User: The target is a LytR/AlgR family response regulator from Marinilabiliaceae.

Target sequence: MRIIHMNDLSSATVPLMHPMLYENKRRYRLRLLVNKGNSFIIVPIQEVAYFHISGDILYAVGFNNSEYHIDSNMKTLVDELDPAMFFRINRQYTVNIDSIERFEPYFNGKLVVKTIPRSDKKMIVSKIKAKSFKEWIDR

Starting minibinder: QQQDDADDADDAADADGDGGAAANNRRFMRRLARHLRYLRLLREQEPEHFRKYGEPGMERFYERHAKRMTPAQARLRFSPFEQFFSQ

A model of the two together, with the target as the first chain:
Amino acid sequence: MRIIHMNDLSSATVPLMHPMLYENKRRYRLRLLVNKGNSFIIVPIQEVAYFHISGDILYAVGFNNSEYHIDSNMKTLVDELDPAMFFRINRQYTVNIDSIERFEPYFNGKLVVKTIPRSDKKMIVSKIKAKSFKEWIDR
Amino acid sequence: QQQDDADDADDAADADGDGGAAANNRRFMRRLARHLRYLRLLREQEPEHFRKYGEPGMERFYERHAKRMTPAQARLRFSPFEQFFSQ
């Protein structure tokens, strides 16, 4: 078993790559850098309970119920997050698996997700996504 | 409507803690494992930030989860953290 640093992956030749090389290529976002007055605040990603969009602005809500503004969009952010930890349940919400207290049936095969801290609006999972959400939870 | 039923309530009883202490412990151990994975990645990829945020992040995780435990349970269940930071 061999671990190779990312800078060692400059070539596209597959025969030179050890199976562990693909694991070392995967880098997830581990922290958020947000502005606070004249300074930056670092929020470790594990401290985020969920992300939401409101008024075309992306917010992160921490487990301590603090809210931060993020100068990015949900798609870009989610593409950088560890999918074992975060799941985008709909257009407006991405949830940390550790924030989920419970989910319950909702009309027409949908689910409503309850997080800690609670969101202002219901977090609805569509019927089409309900199966993949349950599979994601059960990992 | 299919939503009027709890989503597989009978099937989910074990996963949602209807199995009692064992199911709750399995849920906690998965959350702990994810947090330790995050700390390992942070230490490997961003060691300066690990020094600043690693232990405080674990302390906040402890505060969130230990409230539901006796002191004896907390000592047992958080022992992997003690091992991780005593290296």
């Amino acid at each position: 078993m061999r671990i190779i640093h990312m800078n060692d992956l400059s070539s596209a030749t597959v025969p030179l790559m050890h199976p562990m090389l693909y694991e070392n290529k995967r880098r997830y976002r581990l922290r958020l850098l947000v502005n606070k007055g004249n300074s930056f605040i670092i929020v470790p990603i594990q401290e985020v309970a969920y992300f939401h969009i409101s008024g075309d602005i992306l917010y992160a809500v921490g487990f301590n119920n603090s809210e931060y503004h993020i100068d990015s969009n949900m798609k870009t952010l989610v593409d950088e997050l560890d999918p074992a930890m975060f799941f985008r349940i709909n257009r407006q919400y991405t949830v940390n698996i550790d924030s989920i207290e419970r989910f319950e049936p909702y009309f027409n095969g949908k689910l409503v997700v309850k997080t800690i801290p609670r969101s202002d609006k219901k977090m609805i999972v569509s019927k089409i996504k309900a199966k993949s959400f349950k599979e994601w939870i059960d990992r | 409507q299919q939503q009027d039923d709890a989503d597989d309530a009978d099937d989910a009883a074990d996963a949602d803690g209807d199995g009692g202490a064992a199911a709750n412990n399995r849920r906690f151990m998965r959350r702990l494992a994810r947090h330790l994975r995050y700390l390992r990645l942070l230490r490997e990829q961003e060691p300066e930030h690990f020094r600043k945020y690693g232990e405080p992040g674990m302390e906040r995780f402890y505060e969130r989860h230990a409230k539901r435990m006796t002191p004896a349970q907390a000592r047992l269940r958080f022992s992997p953290f003690e091992q991780f930071f005593s290296q």

Advisor: All structures and outcomes here are predicted rather than measured, and real binding may differ.

User: In the binder, Arg31 forms a salt bridge with target Asp98 and a hydrogen bond to target Ile100's backbone, Glu46 pairs with target Arg31, and Tyr53 rests against target Ile42 and Pro44. Before I order Arg31→Tyr + Glu46→Thr + Tyr53→Phe, does it hurt binding?

Advisor: Yes, binding is predicted to suffer, so the starting design remains the parent sequence. The mutant has no reliable placement on the target. Removing two salt-bridging side chains may be responsible, though the three mutations can't be separated.

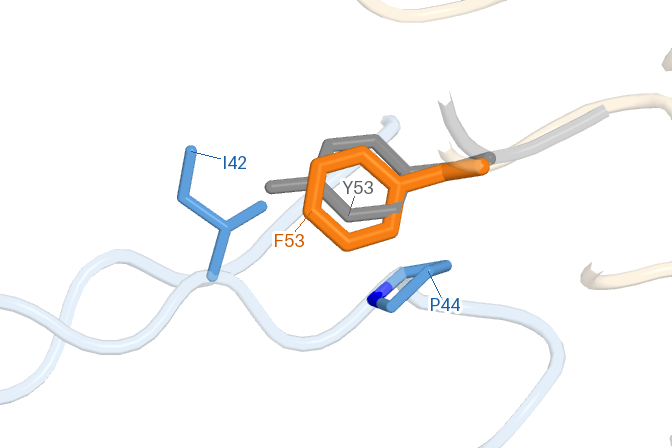
Tyr53→Phe overlaid on the parent's pose, with the old side chain gray, the new one orange, and target Ile42 and Pro44 blue. Here and below, any dashes link polar atoms that lie close in one sampled model; a bond that most other predictions lack is treated as absent in the text.

User: Binder Tyr38 touches target Leu30, Ile45 and Gln46 and hydrogen-bonds to Leu30's backbone. Binder His49 meets target Arg31, while Phe81 has no consistent contact. What's Tyr38→Arg + His49→Leu + Phe81→Tyr likely to do to binding?

Advisor: Likely diminish it, so the parent sequence stays. The bound arrangement is uncertain, but a flexible, charged arginine may be a poor substitute for a ring against the target's nonpolar Leu30 and Ile45.

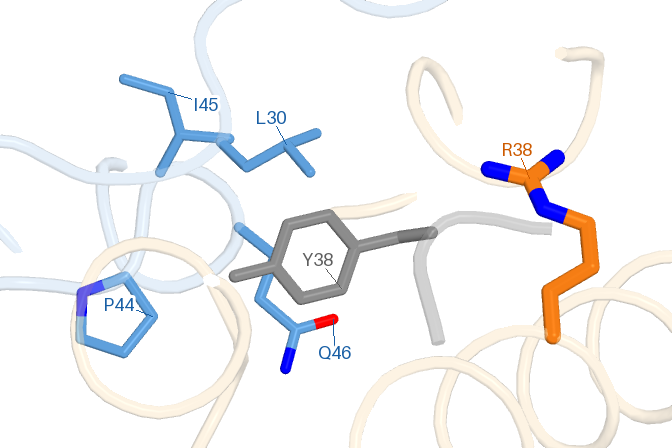
Tyr38→Arg overlaid on the parent's pose, beside target Leu30, Pro44, Ile45 and Gln46.

User: Binder Leu41, like Tyr38, lies against target Leu30, and His49 contacts target Arg31. Is Tyr38→Phe + Leu41→Asp + His49→Gln an upgrade over the parent sequence?

Advisor: No, it's a predicted downgrade, with no dependable contacts to inspect. Burying aspartate's charge against a leucine is probably costly, and phenylalanine lacks tyrosine's hydrogen-bonding hydroxyl. Any of the three could contribute.

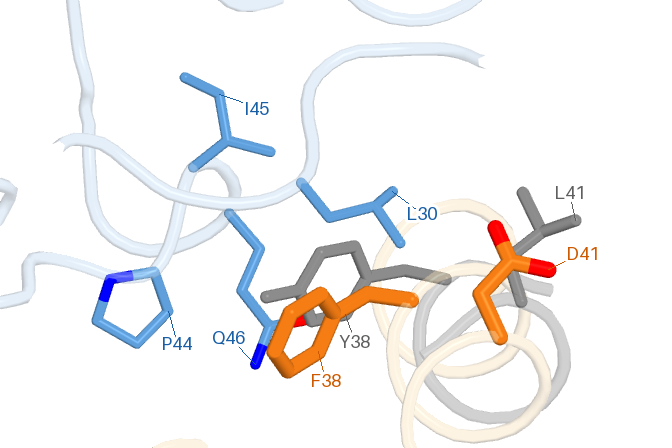
Tyr38→Phe + Leu41→Asp on the parent's pose, near target Leu30, Pro44, Ile45 and Gln46.

User: Binder Leu42 and Gln45 both touch target Leu30, and Gln45 also reaches target Arg27. Before Leu42→Met + Gln45→Leu goes on the order sheet, does it hurt binding?

Advisor: Yes, binding is expected to weaken, and no clear binding mode emerges. Both replacements are nonpolar, which suggests that hydrophobicity alone isn't enough at this patch.

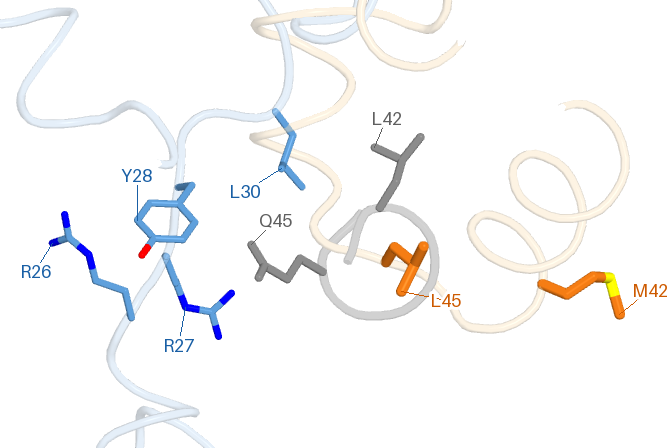
Leu42→Met + Gln45→Leu on the parent's pose, with target Arg26, Arg27, Tyr28 and Leu30.

User: What's Leu42→Val alone likely to do, shortening that side chain in binder helix 2 where it meets target Leu30?

Advisor: Likely enhance binding, and this mutant becomes the parent sequence. Val42 still touches Leu30, but the binder shifts. Its Tyr53 gains contact with target Arg31 as His49 largely loses it, and its Arg64 gives up a salt bridge to target Glu47. The smaller side chain may let the helix settle differently.

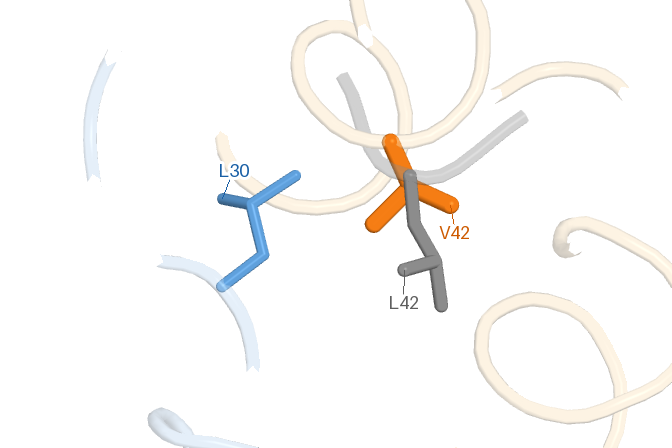
Leu42→Val beside target Leu30.

User: Binder Asp18, early in helix 2, makes no lasting contact with the target. Is Asp18→Gly an upgrade?

Advisor: No, it's predicted to be a sideways move, so Asp18 stays. The binder's position changes, but glycine doesn't engage the target either, which may be why it matters little.

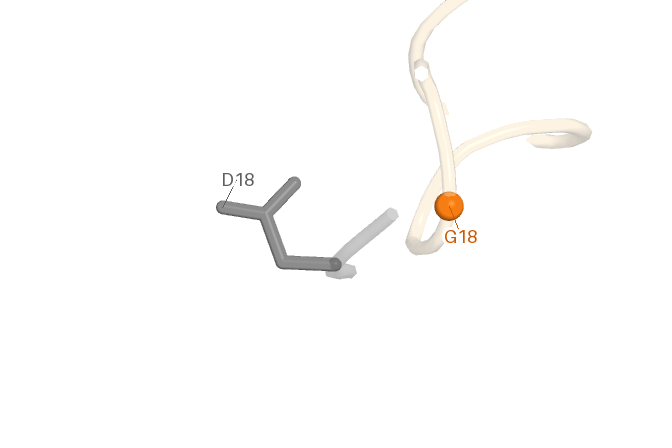
Asp18→Gly, with the parent laid onto the mutant's pose and no target residue close enough to draw.

User: The binder's loop residue Glu46 now touches target Leu30 while pairing with target Arg31, and Arg60 in helix 3 pairs with target Glu47. Before I order Glu46→Gln + Arg60→Tyr, does it hurt binding?

Advisor: Yes, predicted binding suffers badly, and the parent sequence stands. The mutant can't be placed with confidence. Both replacements are neutral, so the loss of two salt bridges is a plausible cause.

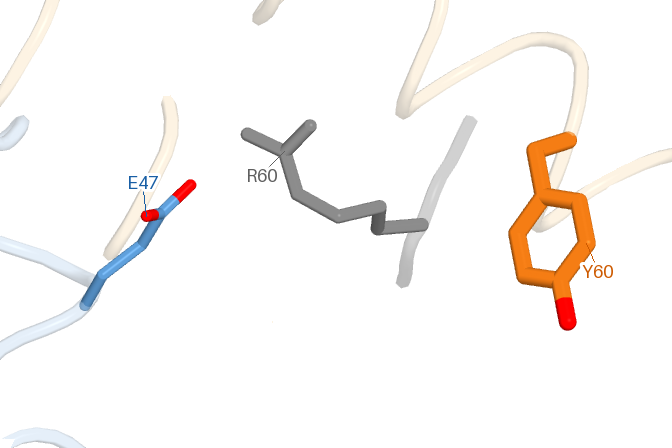
Arg60→Tyr on the parent's pose, next to target Glu47.

User: Binder Arg37 forms a salt bridge with target Asp82, Leu41 touches target Tyr28 and Leu30, and Glu46 pairs with target Arg31. What's Arg37→Gln + Leu41→Phe + Glu46→Tyr likely to do?

Advisor: Likely diminish binding sharply. Without a trustworthy complex the reason is a guess, but two charge pairs are removed, and two added rings may crowd the area around target Leu30.

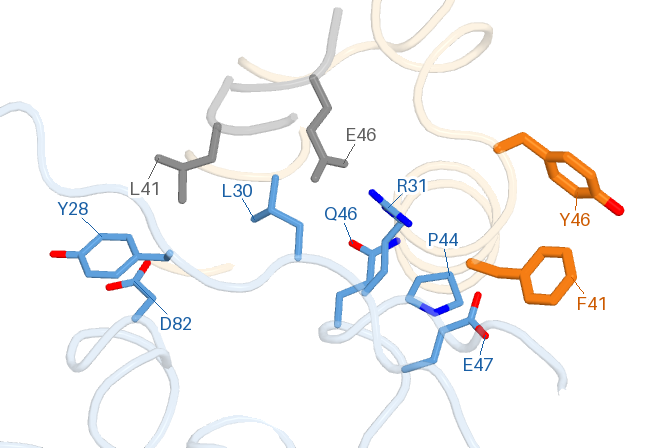
Leu41→Phe + Glu46→Tyr on the parent's pose, among target residues including Tyr28, Leu30 and Arg31.

User: Binder Tyr38 currently sits against target Leu30, Ile45 and Gln46. Is Tyr38→Trp by itself an upgrade?

Advisor: No, in this Val42 parent it's a predicted downgrade and isn't kept. The new contacts are uncertain. The larger ring may not fit with the binder side chains now around it.

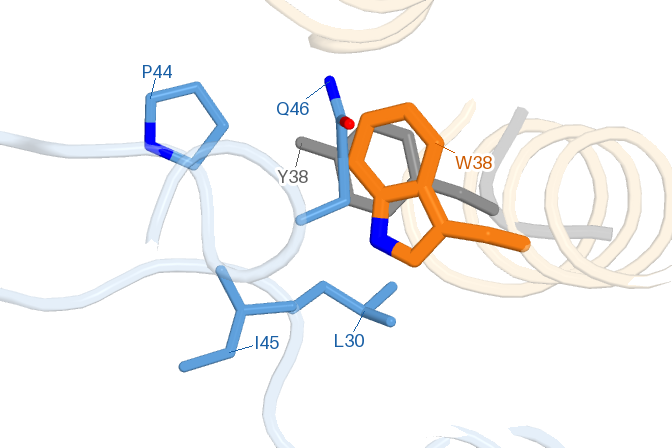
Tyr38→Trp with target Leu30, Pro44, Ile45 and Gln46.

User: Binder Arg34 lies along target Met85 and Ile97 and pairs with Asp98. Binder Tyr38 covers the Leu30 patch, and His49 only grazes target Arg31. Before I order Arg34→Lys + Tyr38→Phe + His49→Val, does it hurt binding?

Advisor: Yes, a large loss is expected, with no well-defined complex. Lysine keeps the charge but lacks arginine's broad, flat hydrogen-bonding group. That could matter at target Asp98, although the other mutations may share the blame.

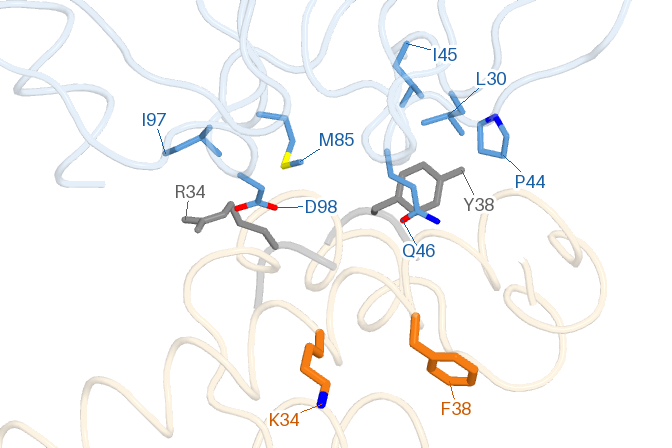
Arg34→Lys + Tyr38→Phe on the parent's pose, with target residues including Leu30, Met85, Ile97 and Asp98.

User: Binder Tyr38 and Val42 share target Leu30, while Tyr53 touches target Arg31 and Ile42. What's Tyr38→Trp + Val42→Leu + Tyr53→Leu likely to do?

Advisor: Likely enhance binding, and all three enter the parent sequence. In the shifted complex, Trp38 hydrogen-bonds to target Leu30's backbone and contacts Leu30, Pro44 and Gln46. The restored Leu42 touches target Leu30, and Leu53 meets target Ile42 and Pro44. Binder His49 gains packing and a hydrogen bond with target Arg31, while Gln45 loses a hydrogen bond to target Tyr28's backbone and Glu46 leaves target Leu30. Since tryptophan alone fares worse, its fit apparently depends on one or both leucines.

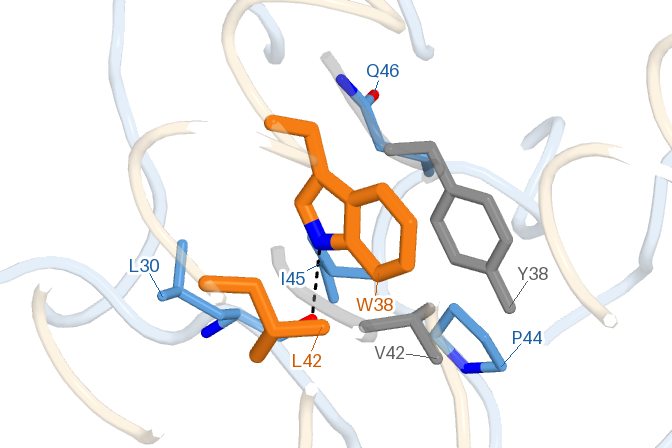
Tyr38→Trp + Val42→Leu with target Leu30, Pro44, Ile45 and Gln46.

User: Gly57 in binder helix 3 just brushes target Glu47, and binder Ala21 and Glu63 have no regular contacts. Is Ala21→Glu + Gly57→Thr + Glu63→Ala an upgrade?

Advisor: Yes, it's a predicted upgrade and the new parent sequence. The binder moves, and Thr57 rests against target Pro44 and Glu47, perhaps filling space that glycine leaves empty. The other two still form no stable contacts, though they could help indirectly.

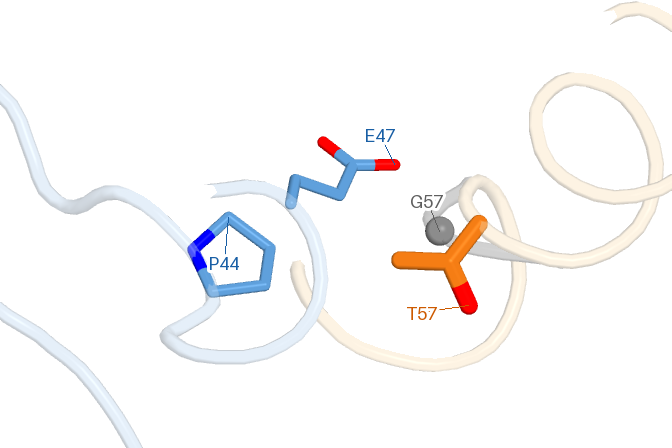
Gly57→Thr beside target Pro44 and Glu47.

User: Neither Glu59 in binder helix 3 nor Ser79 in helix 4 consistently touches the target. Before I order Glu59→Gln + Ser79→Ala, does it hurt binding?

Advisor: No, it's actually predicted to help, and both carry forward. Neither new residue engages the target. As the binder shifts, its Gln45 loses contact with target Leu30, and its Glu46 and Leu53 stop packing against target Arg31, though the Glu46 salt bridge survives. These contacts don't explain the gain.

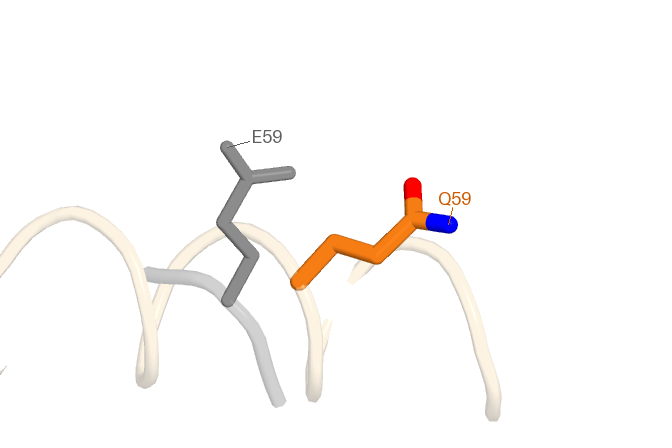
Glu59→Gln, with no target residue near enough to show.

User: Binder Arg34 contacts target Met85, Ile97 and Asp98, His35 skims target Gln46, and Leu42 meets target Leu30. What's Arg34→Met + His35→Asn + Leu42→Lys likely to do?

Advisor: Likely diminish binding greatly, so the parent sequence is unchanged. No convincing bound arrangement appears. Methionine can't form the salt bridge to target Asp98, and lysine brings a charge to a nonpolar contact, so either could be costly.

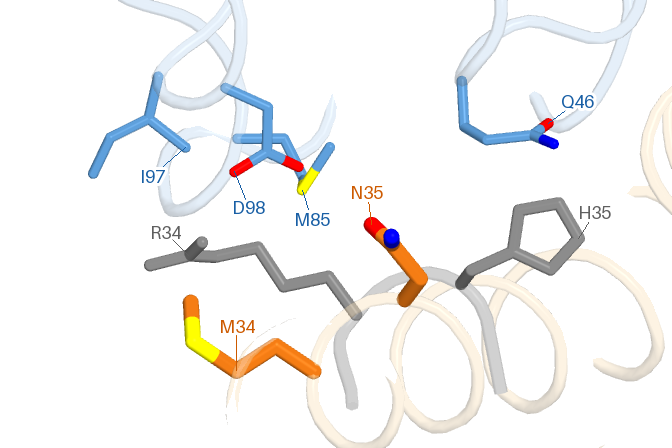
Arg34→Met + His35→Asn on the parent's pose, with target Gln46, Met85, Ile97 and Asp98.

User: Binder Asp16, in a loop, has no steady partner on the target, while His49 leans on and hydrogen-bonds to target Arg31. Is Asp16→Ala + His49→Leu an upgrade?

Advisor: No, it's a computed downgrade and is dropped. The binder repositions, with Leu49 touching target Arg31 and Ile42, Gln45 regaining target Leu30, and Ala16 uninvolved. The added packing may not repay the lost hydrogen bond, although an effect of Ala16 can't be excluded.

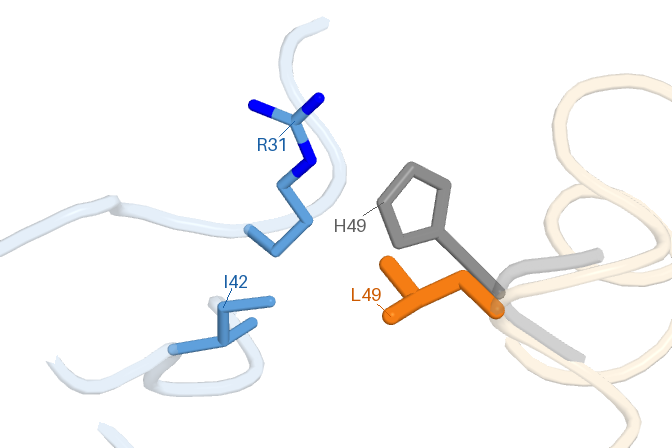
His49→Leu beside target Arg31 and Ile42.

User: Binder Glu46 pairs with target Arg31, Thr57 touches target Pro44 and Glu47, and Arg60 pairs with that same glutamate. Before I order Glu46→Gln + Thr57→Met + Arg60→Glu, does it hurt binding?

Advisor: Yes, modelled binding suffers severely, and the mutant's placement is unresolved. Probable contributors are two lost salt bridges and repulsion between binder Glu60 and target Glu47. Methionine's role is unclear.

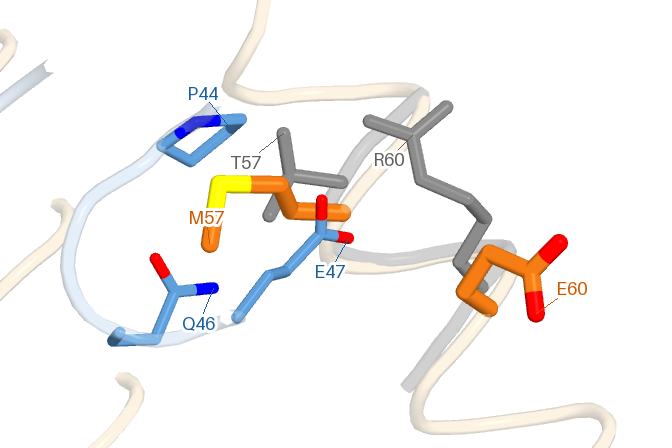
Thr57→Met + Arg60→Glu on the parent's pose, near target Pro44, Gln46 and Glu47.

User: Which design comes out best overall?

Advisor: The one carrying Ala21→Glu + Tyr38→Trp + Tyr53→Leu + Gly57→Thr + Glu59→Gln + Glu63→Ala + Ser79→Ala. It is predicted to be far better than the start, with a confidently modelled interface.

Final sequence: QQQDDADDADDAADADGDGGEAANNRRFMRRLARHLRWLRLLREQEPEHFRKLGEPTMQRFYARHAKRMTPAQARLRFAPFEQFFSQ

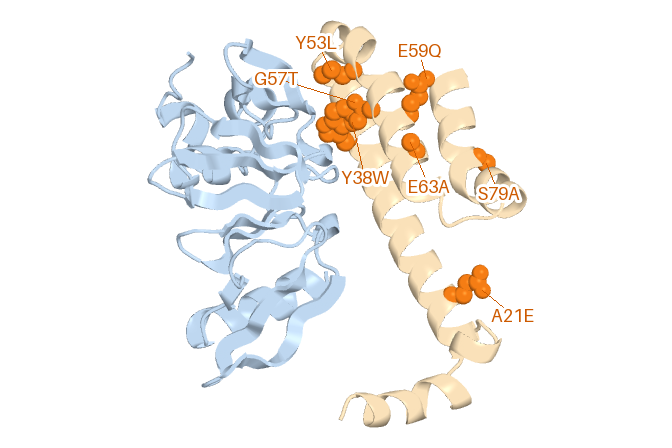
The whole final complex, with the target pale blue, the binder pale orange, and side chains that differ from the start as orange spheres.

User: What does this target want from a binder?

Advisor: The predictions favor a nonpolar center ringed by complementary charges. Binder Trp38, Leu41 and Leu42 gather around target Leu30, with the tryptophan also donating a hydrogen bond to its backbone. Size seems to depend on context: valine at 42 helps alongside Tyr38, whereas Trp38 is favored together with Leu42 and Leu53.

Around that center, the predictions favor binder arginines at 31 and 34 facing target Asp98, at 37 facing Asp82 and at 60 facing Glu47. Target Arg31 is met by the binder's acidic Glu46 and hydrogen-bonding His49. A compact threonine at binder position 57 adds packing against target Pro44 and Glu47, while binder Gln45 and Arg64 touch target Arg27 and Phe63, respectively.

Most of this evidence comes from combined mutations, so individual roles remain inferences. With that caveat, the predictions argue against charges at binder positions 38, 41 and 42, a nonpolar replacement for His49, and neutralizing or reversing the salt-bridging residues at 34, 37, 46 and 60.